Interviewer: The starting design is a nanobody against the HicB-like antitoxin of Secundilactobacillus oryzae, with both chains numbered sequentially.

The target is: MNTDLVSYPALFTPIANEHFLVSFPDIPGAFATANNLQDAFSVAVNTLGTLATKEKELPAPSALSCPQIELDGSMTVLITADVSNIKSPPNKKGF

The nanobody is: QVQLQESGGGLVQAGGSLRLSCAASGGKPPLDYMAWFRQAPGKAREFAAGINVAFGIADYEDSVKGRFTISRDNAKNTMYLQMNSLKPEDTAVYYCAAGLVFIPDLYRGDDGFDYWGKGTQVTVSS

Folding the sequences together gives this model.
């Protein structure tokens, strides 16, 4: 049972060779790359989890009510990652 | 799981050159930031050079700028460090490191990387 979820808008930006740059507008400068769009979702979840683990504290997330797609193929989607294990999670809820 | 294998270390006289290689295998590409660290005897491991995979942009510690050149062959998934004009002070174990995520405030430190090689010894005699 996980009880620690974080959600942030992620930006998938097309780059050469049908790859995507995965970034988070609310967490400036950090990024990862993905081999294709399907991979980009998995990469985004992993990236957010990594940032939550390695950063002292994450900035507050912006709201995103629905996915957005731009003419250049860039996409903004909401990504949720489970960070329960990162915060010393001996806290086992009855859930 | 990513495995990193360094090669190319050895003994060389001051003023000489060596080329280190780091082959990455066994993991899911792409690796977004790769770097060389070095650890001299009795000292902490220190960043030497790094390369951003997405943009091919290199960064160097001040003491190696102009002498070391980092590069990446993405087709071979191999990173290189060309070390010229070597000095006795460059004697160290050189480690390859890789990270899945580029993190701007961590990229010169151990905490910015997820995978590490076993290291290769470089010895520069006077």
């Amino acid at each position: 049972m996980n009880t620690d979820l974080v959600s942030y808008p992620a930006l998938f930006t097309p780059i050469a060779n049908e790859h995507f740059l995965v970034s988070f507008p609310d967490i400036p400068g950090a990024f990862a790359t993905a081999n294709n769009l399907q991979d980009a979702f998995s990469v985004a979840v992993n990236t957010l989890g990594t940032l939550a683990t390695k950063e002292k504290e994450l900035p507050a997330p912006s709201a995103l009510s629905c996915p957005q797609i731009e003419l250049d193929g860039s996409m903004t989607v909401l990504i949720t990652a489970d960070v329960s294990n990162i915060k010393s999670p001996p806290n086992k809820k009855g859930f | 799981q990513v495995q990193l294998q360094e090669s190319g270390g050895g003994l060389v006289q001051a003023g000489g050159s060596l080329r280190l290689s780091c082959a990455a295998s066994g993991g899911k590409p792409p690796l977004d930031y790769m770097a060389w660290f070095r650890q001299a005897p009795g000292k902490a491991r220190e960043f030497a050079a790094g390369i951003n995979v997405a943009f091919g942009i290199a960064d160097y510690e001040d003491s190696v700028k102009g002498r070391f050149t980092i590069s990446r062959d993405n087709a071979k998934n191999t990173m290189y460090l060309q070390m010229n004009s070597l000095k006795p002070e460059d004697t160290a174990v050189y480690y390859c490191a890789a990270g899945l995520v580029f993190i701007p405030d961590l990229y010169r430190g151990d905490d910015g990387f997820d995978y590490w090689g076993k290291g290769t010894q470089v010895t520069v005699s006077s």

How does it sit?

Designer: Its CDR3 runs along target G29 to F31 and reaches the helix bearing T47, T50, L51 and K54. CDR1 meets target A32 and T33, while CDR2 leans on target F31. All structures and binding changes here are computed predictions, not measurements. Each design is compared with the template, the best so far.

Interviewer: What about P to R at position 104? The CDR3 proline rests on target G29 and A30.

Designer: The modelled interface deteriorates sharply, leaving no reliable pose. Proline's rigidity may help hold the loop in this template.

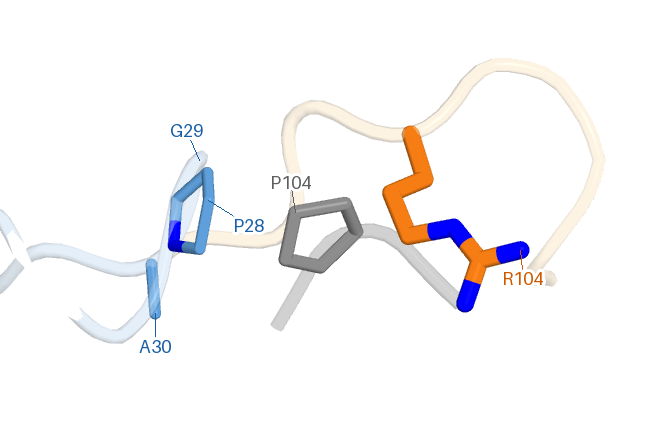
P to R at position 104, overlaid on the template pose near target P28 to A30, with the old side chain gray, the new orange and the target blue. The close-ups each come from a single predicted structure, whose polar contacts are dashed; the text goes by what most predictions agree on, which may be fewer bonds.

Interviewer: Take D to Y at position 32, F to V at 102 and D to V at 114. These residues hydrogen-bond to target T33, grip target F31 and form a salt bridge with target K54, respectively.

Designer: That is predicted to be very damaging, and placement becomes uncertain. Three anchors change together, so none can be singled out.

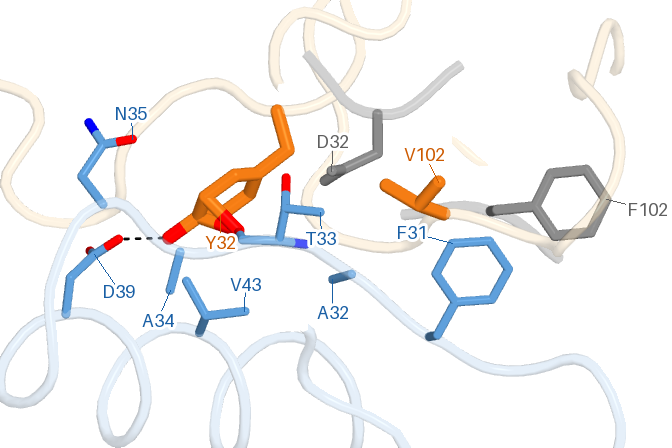
Y32 and V102 near target F31 to N35.

Interviewer: And F to I at position 55 with F to V at 102? Both rings lie against target F31.

Designer: The design is predicted to bind much more weakly, without a dependable pose. Smaller branched side chains may not replace the aromatic packing.

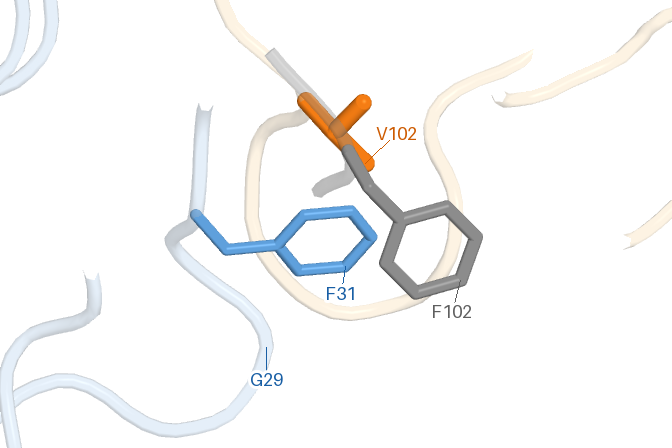
F to V at position 102, near target G29 and F31.

Interviewer: Consider P to K at position 29, P to I at 30 and L to I at 106. The prolines graze target N35, P30 also brushes target T33 and A34, and L106 leans on target K54.

Designer: These are predicted to be tolerated, with no clear gain, so the template stays. K29 skims target V43 and N46, I30 settles against target H19 and T33 to N35, and I106 still meets target K54. The CDR1 edge seems adaptable.

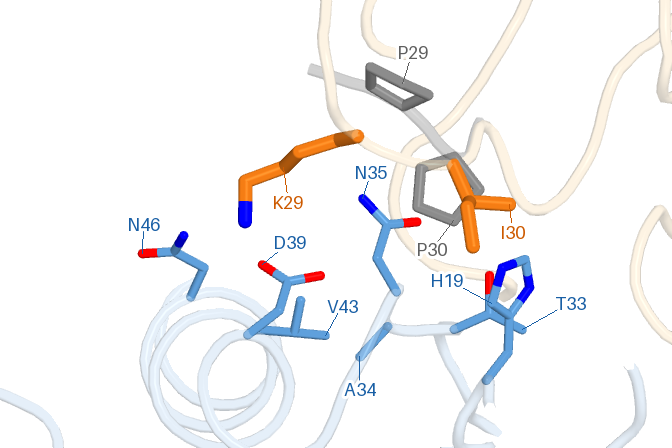
K29 and I30 near target H19, N35 and V43.

Interviewer: How about F to L at position 55, V to Y at 101 and D to Y at 105? F55 contacts target F31, V101 sits on target T47 and T50, and D105 is near the like-charged target E55.

Designer: The modelled interface deteriorates badly, and no pose is convincing. Tyrosine may crowd the helix at 101, though the other edits could also be responsible.

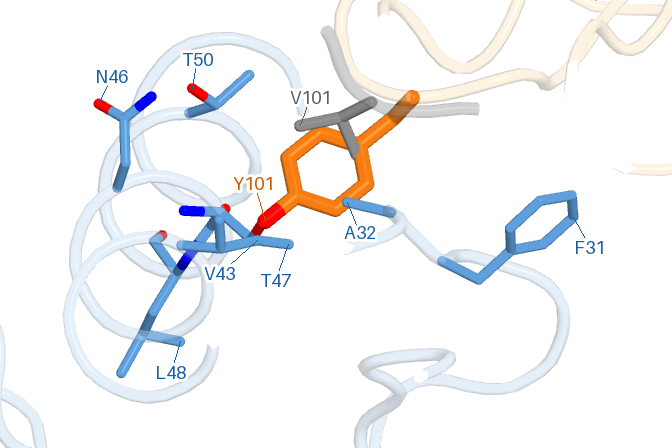
V to Y at position 101, overlaid on the template pose near target T47 and T50.

Interviewer: What of L to I at position 100, which grazes target A32 and N46, with V to N at 101, the contact for target T47 and T50?

Designer: Predicted binding is far weaker, with no settled pose. Polar asparagine may suit the threonine methyl groups poorly, but its effect is not isolated.

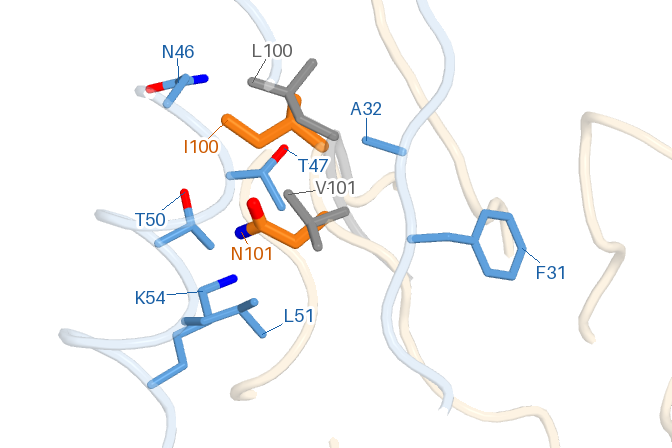
I100 and N101, overlaid on the template pose near target N46, T47 and T50.

Interviewer: Suppose P to V at position 104, beside target G29 and A30, joins D to Y at 114, which pairs with target K54.

Designer: The pair is predicted to be severely damaging, and the docking is unreliable. Losing the salt bridge, the loop's stiffness or both could explain it.

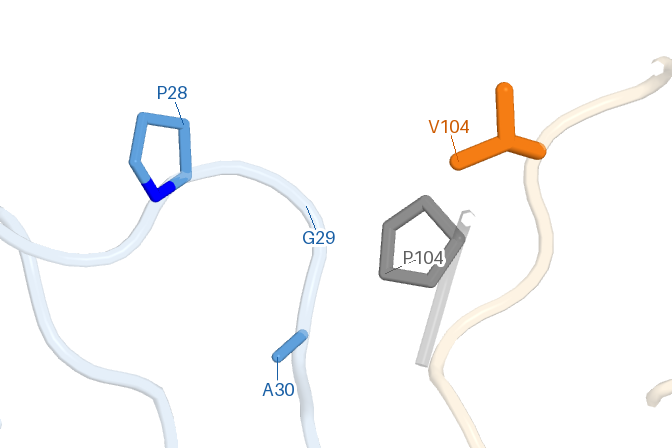
P to V at position 104, overlaid on the template pose near target P28 to A30.

Interviewer: What happens with D to E at position 32, F to Q at 55 and D to F at 105? The originals sit by target T33, F31 and E55, respectively.

Designer: The modelled interface deteriorates greatly, with no trustworthy placement. Glutamate keeps the charge but may overshoot target T33, and glutamine removes an aromatic contact.

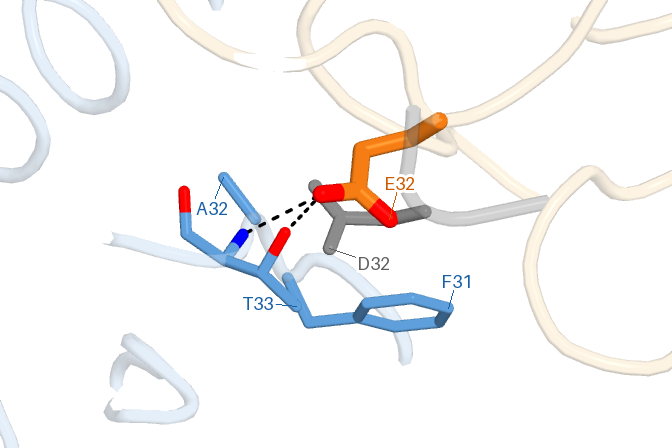
D to E at position 32, near target F31 to T33.

Interviewer: And D to Y at position 32, D to K at 105 and G to E at 112? D32 bonds to target T33, D105 neighbours target E55, and G112 brushes target K54.

Designer: This is predicted to bind much more weakly, with no clear pose. The new charges look complementary, but any benefit may be outweighed by bulk at 32 or the loss of glycine's flexibility.

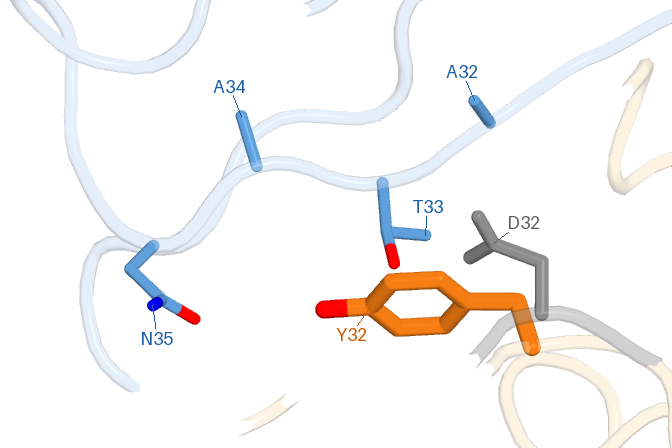
D to Y at position 32, overlaid on the template pose near target A32 to N35.

Interviewer: Take G to I at position 112 and D to E at 114. One skims target K54, and the other forms its salt bridge.

Designer: They are predicted to be highly damaging, leaving the pose uncertain. Charge is preserved, so loop shape or side-chain reach may matter.

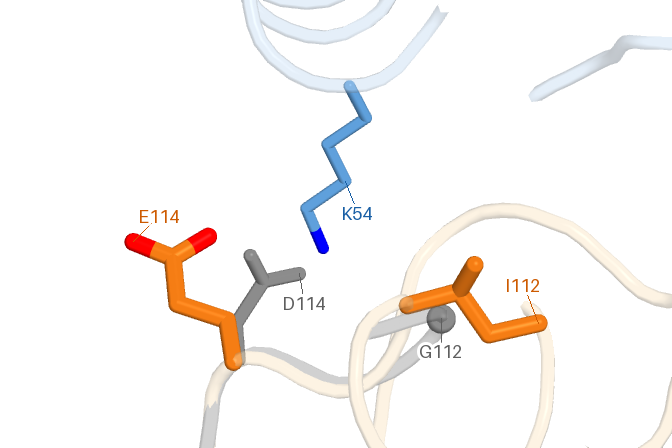
I112 and E114, overlaid on the template pose near target K54.

Interviewer: What about D to Q at position 32, I to K at 103 and D to Y at 111? D32 holds target T33, I103 nestles against target L51 and K54, and the backbone of D111 bonds to that lysine.

Designer: The modelled interface deteriorates steeply, and no reliable arrangement emerges. One plausible cause is K103, which would put positive charge beside a leucine and another lysine.

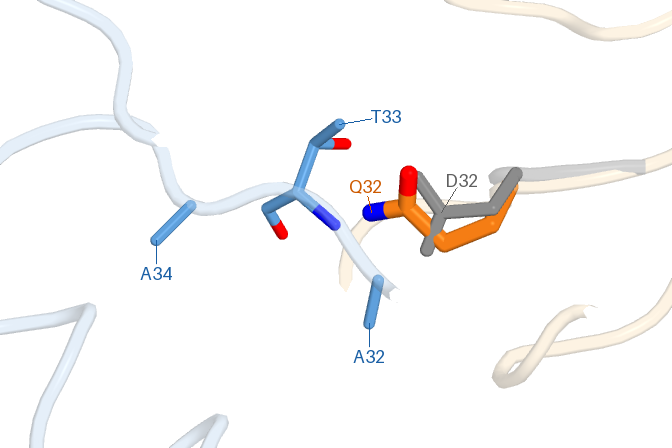
D to Q at position 32, overlaid on the template pose near target A32 to A34.

Interviewer: And L to F at position 106 alone? The leucine lies against target K54.

Designer: It is predicted to bind far more weakly, without a credible pose. Since isoleucine is accommodated there, the ring's size or shape is the likely problem.

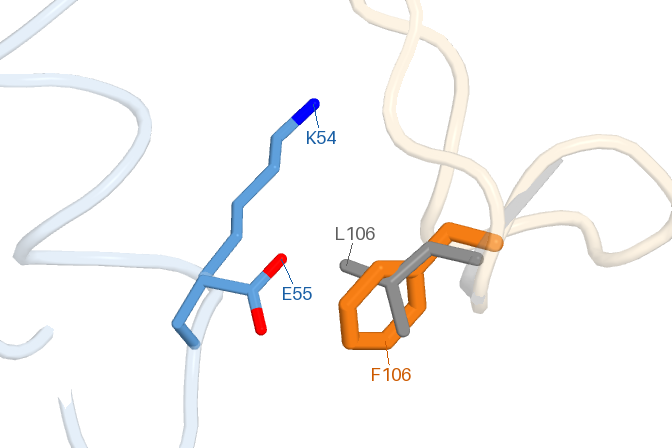
L to F at position 106, near target K54 and E55.

Interviewer: How does P to Q at position 29 fare? That proline only grazes target N35.

Designer: It is predicted to be advantageous, and this becomes the template. Q29 rests on target V43, the backbone of binder K28 bonds to target N35, and binder P30 sits closer against N35. Glutamine may let CDR1 settle in, although removing proline brings no clear gain in the design with lysine here.

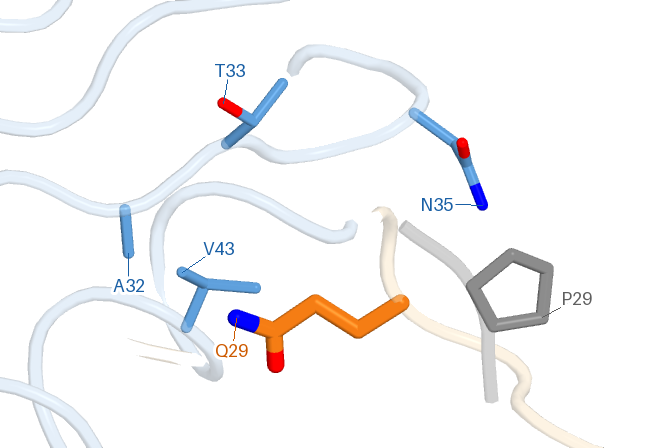
P to Q at position 29, near target N35 and V43.

Interviewer: What of D to E at position 111, whose backbone bonds to target K54?

Designer: The edit is predicted to be tolerated, scarcely changing the interface, and is not kept. E111 only brushes target K54, and binder D32 loses its packing against target A32. Neither contact seems decisive.

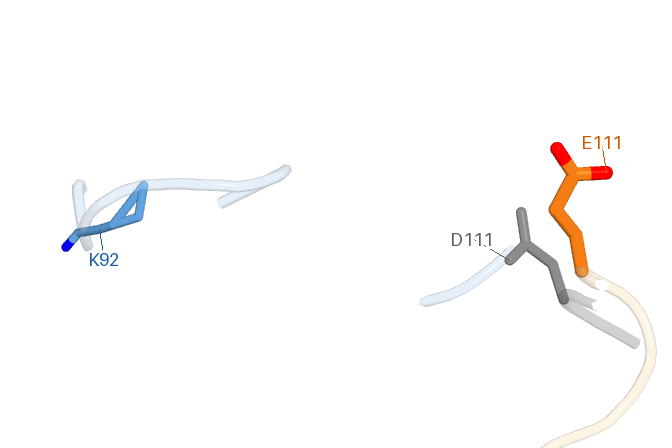
D to E at position 111, near target K92.

Interviewer: Consider D to S at position 32 with P to R at 104. D32 touches target F31 to T33 and hydrogen-bonds to T33, while P104 covers target G29 and A30.

Designer: The design is predicted to bind much more tightly, and both edits enter the template. S32 keeps the bonds to target T33 and the contact with F31. R104 gains a backbone hydrogen bond with target G29, plausibly through the amide hydrogen that proline lacks. Yet arginine alone is predicted to be very damaging in the starting design, so it apparently depends on S32, Q29 or both.

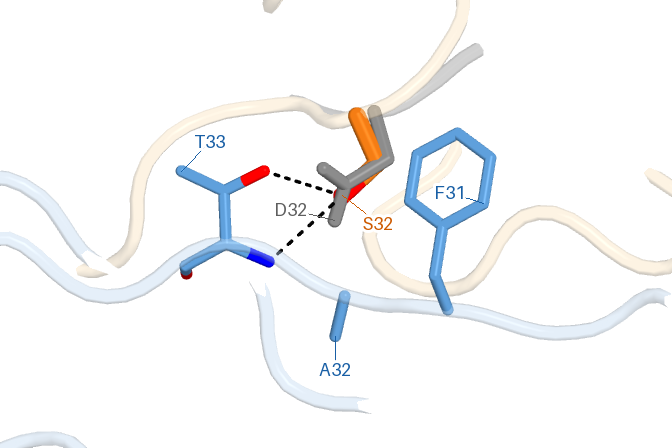
D to S at position 32, near target F31 to T33.

Interviewer: And L to M at position 100 with F to Y at 102? L100 skims target F31 to T33, and F102 holds F31 through packing and a backbone bond.

Designer: The modelled interface deteriorates, so neither is kept. Y102 retains its contacts and M100 grazes target F31 and A32, but binder S32 loses a hydrogen bond to target T33. That loss may outweigh binder D105 moving away from target E55.

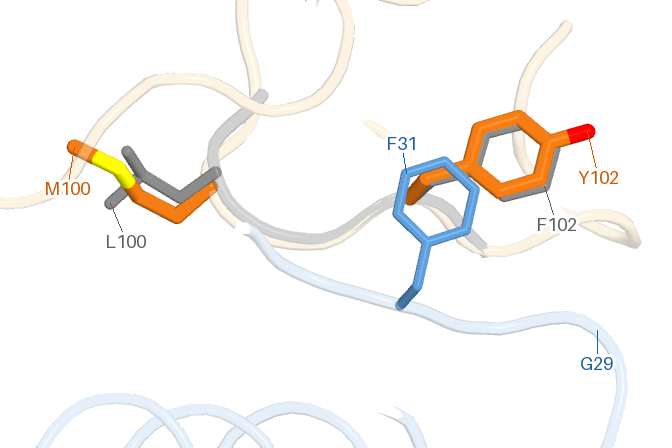
Y102 and M100 near target G29 and F31.

Interviewer: What about I to T at position 57, G to A at 99 and D to E at 111? I57 and G99 make no lasting target contact, while the backbone of D111 bonds to target K54.

Designer: The modelled interface improves, and all three join the template. E111 keeps that bond, and binder P30 gains packing against target H19. T57 and A99 stay off the target, so any contribution is probably indirect, perhaps through loop shape.

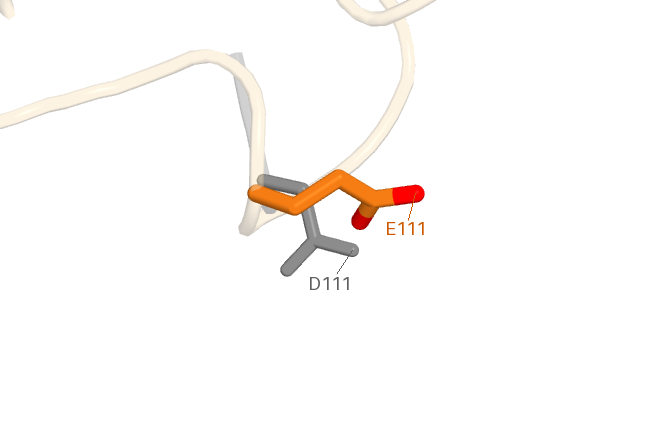
D to E at position 111, with no target residue near enough to draw.

Interviewer: And V to I at position 53, which has no persistent target contact, with D to S at 105, near target E55?

Designer: These are predicted to be tolerated without benefit, and the template stands. I53 stays off the target, and S105 brushes target E55. The like-charge pairing apparently costs little.

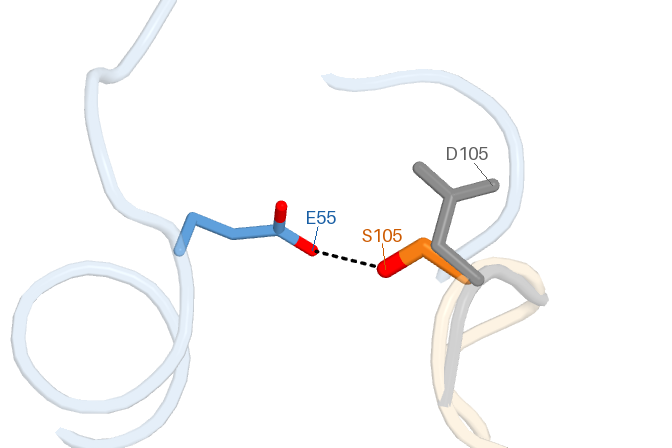
D to S at position 105, near target E55.

Interviewer: Which design comes out best?

Designer: The one carrying Q29, S32, T57, A99, R104 and E111, predicted to bind much more tightly than the start: QVQLQESGGGLVQAGGSLRLSCAASGGKQPLSYMAWFRQAPGKAREFAAGINVAFGTADYEDSVKGRFTISRDNAKNTMYLQMNSLKPEDTAVYYCAAALVFIRDLYRGDEGFDYWGKGTQVTVSS

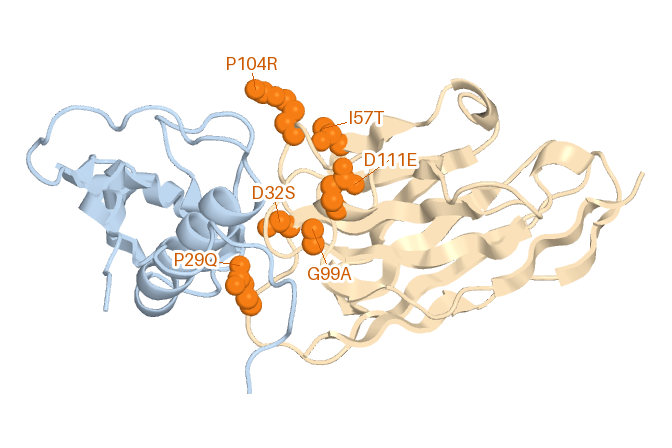
The final complex, with the target pale blue, the binder pale orange and the changed side chains as orange spheres.

Interviewer: What does this target want from a binder?

Designer: The predictions favor CDR3 backbone bonds to target G29 and F31, made by R104 and the aromatic F102. Compact hydrophobic side chains at binder 101, 103 and 106 suit the target helix, with D114 pairing with target K54. In CDR1, they favor Q29 against target V43, P30 against target H19 and T33 to N35, and a small hydrogen-bonding residue at 32 for target T33. Binder F55 supplies a ring that ends up against target L21.

They disfavor a ring at binder 106, and support R104 only alongside Q29 and S32. Larger residues at 32 and replacements at 55, 101 to 103, 112 or 114 also look risky, though that evidence comes entirely from combined edits.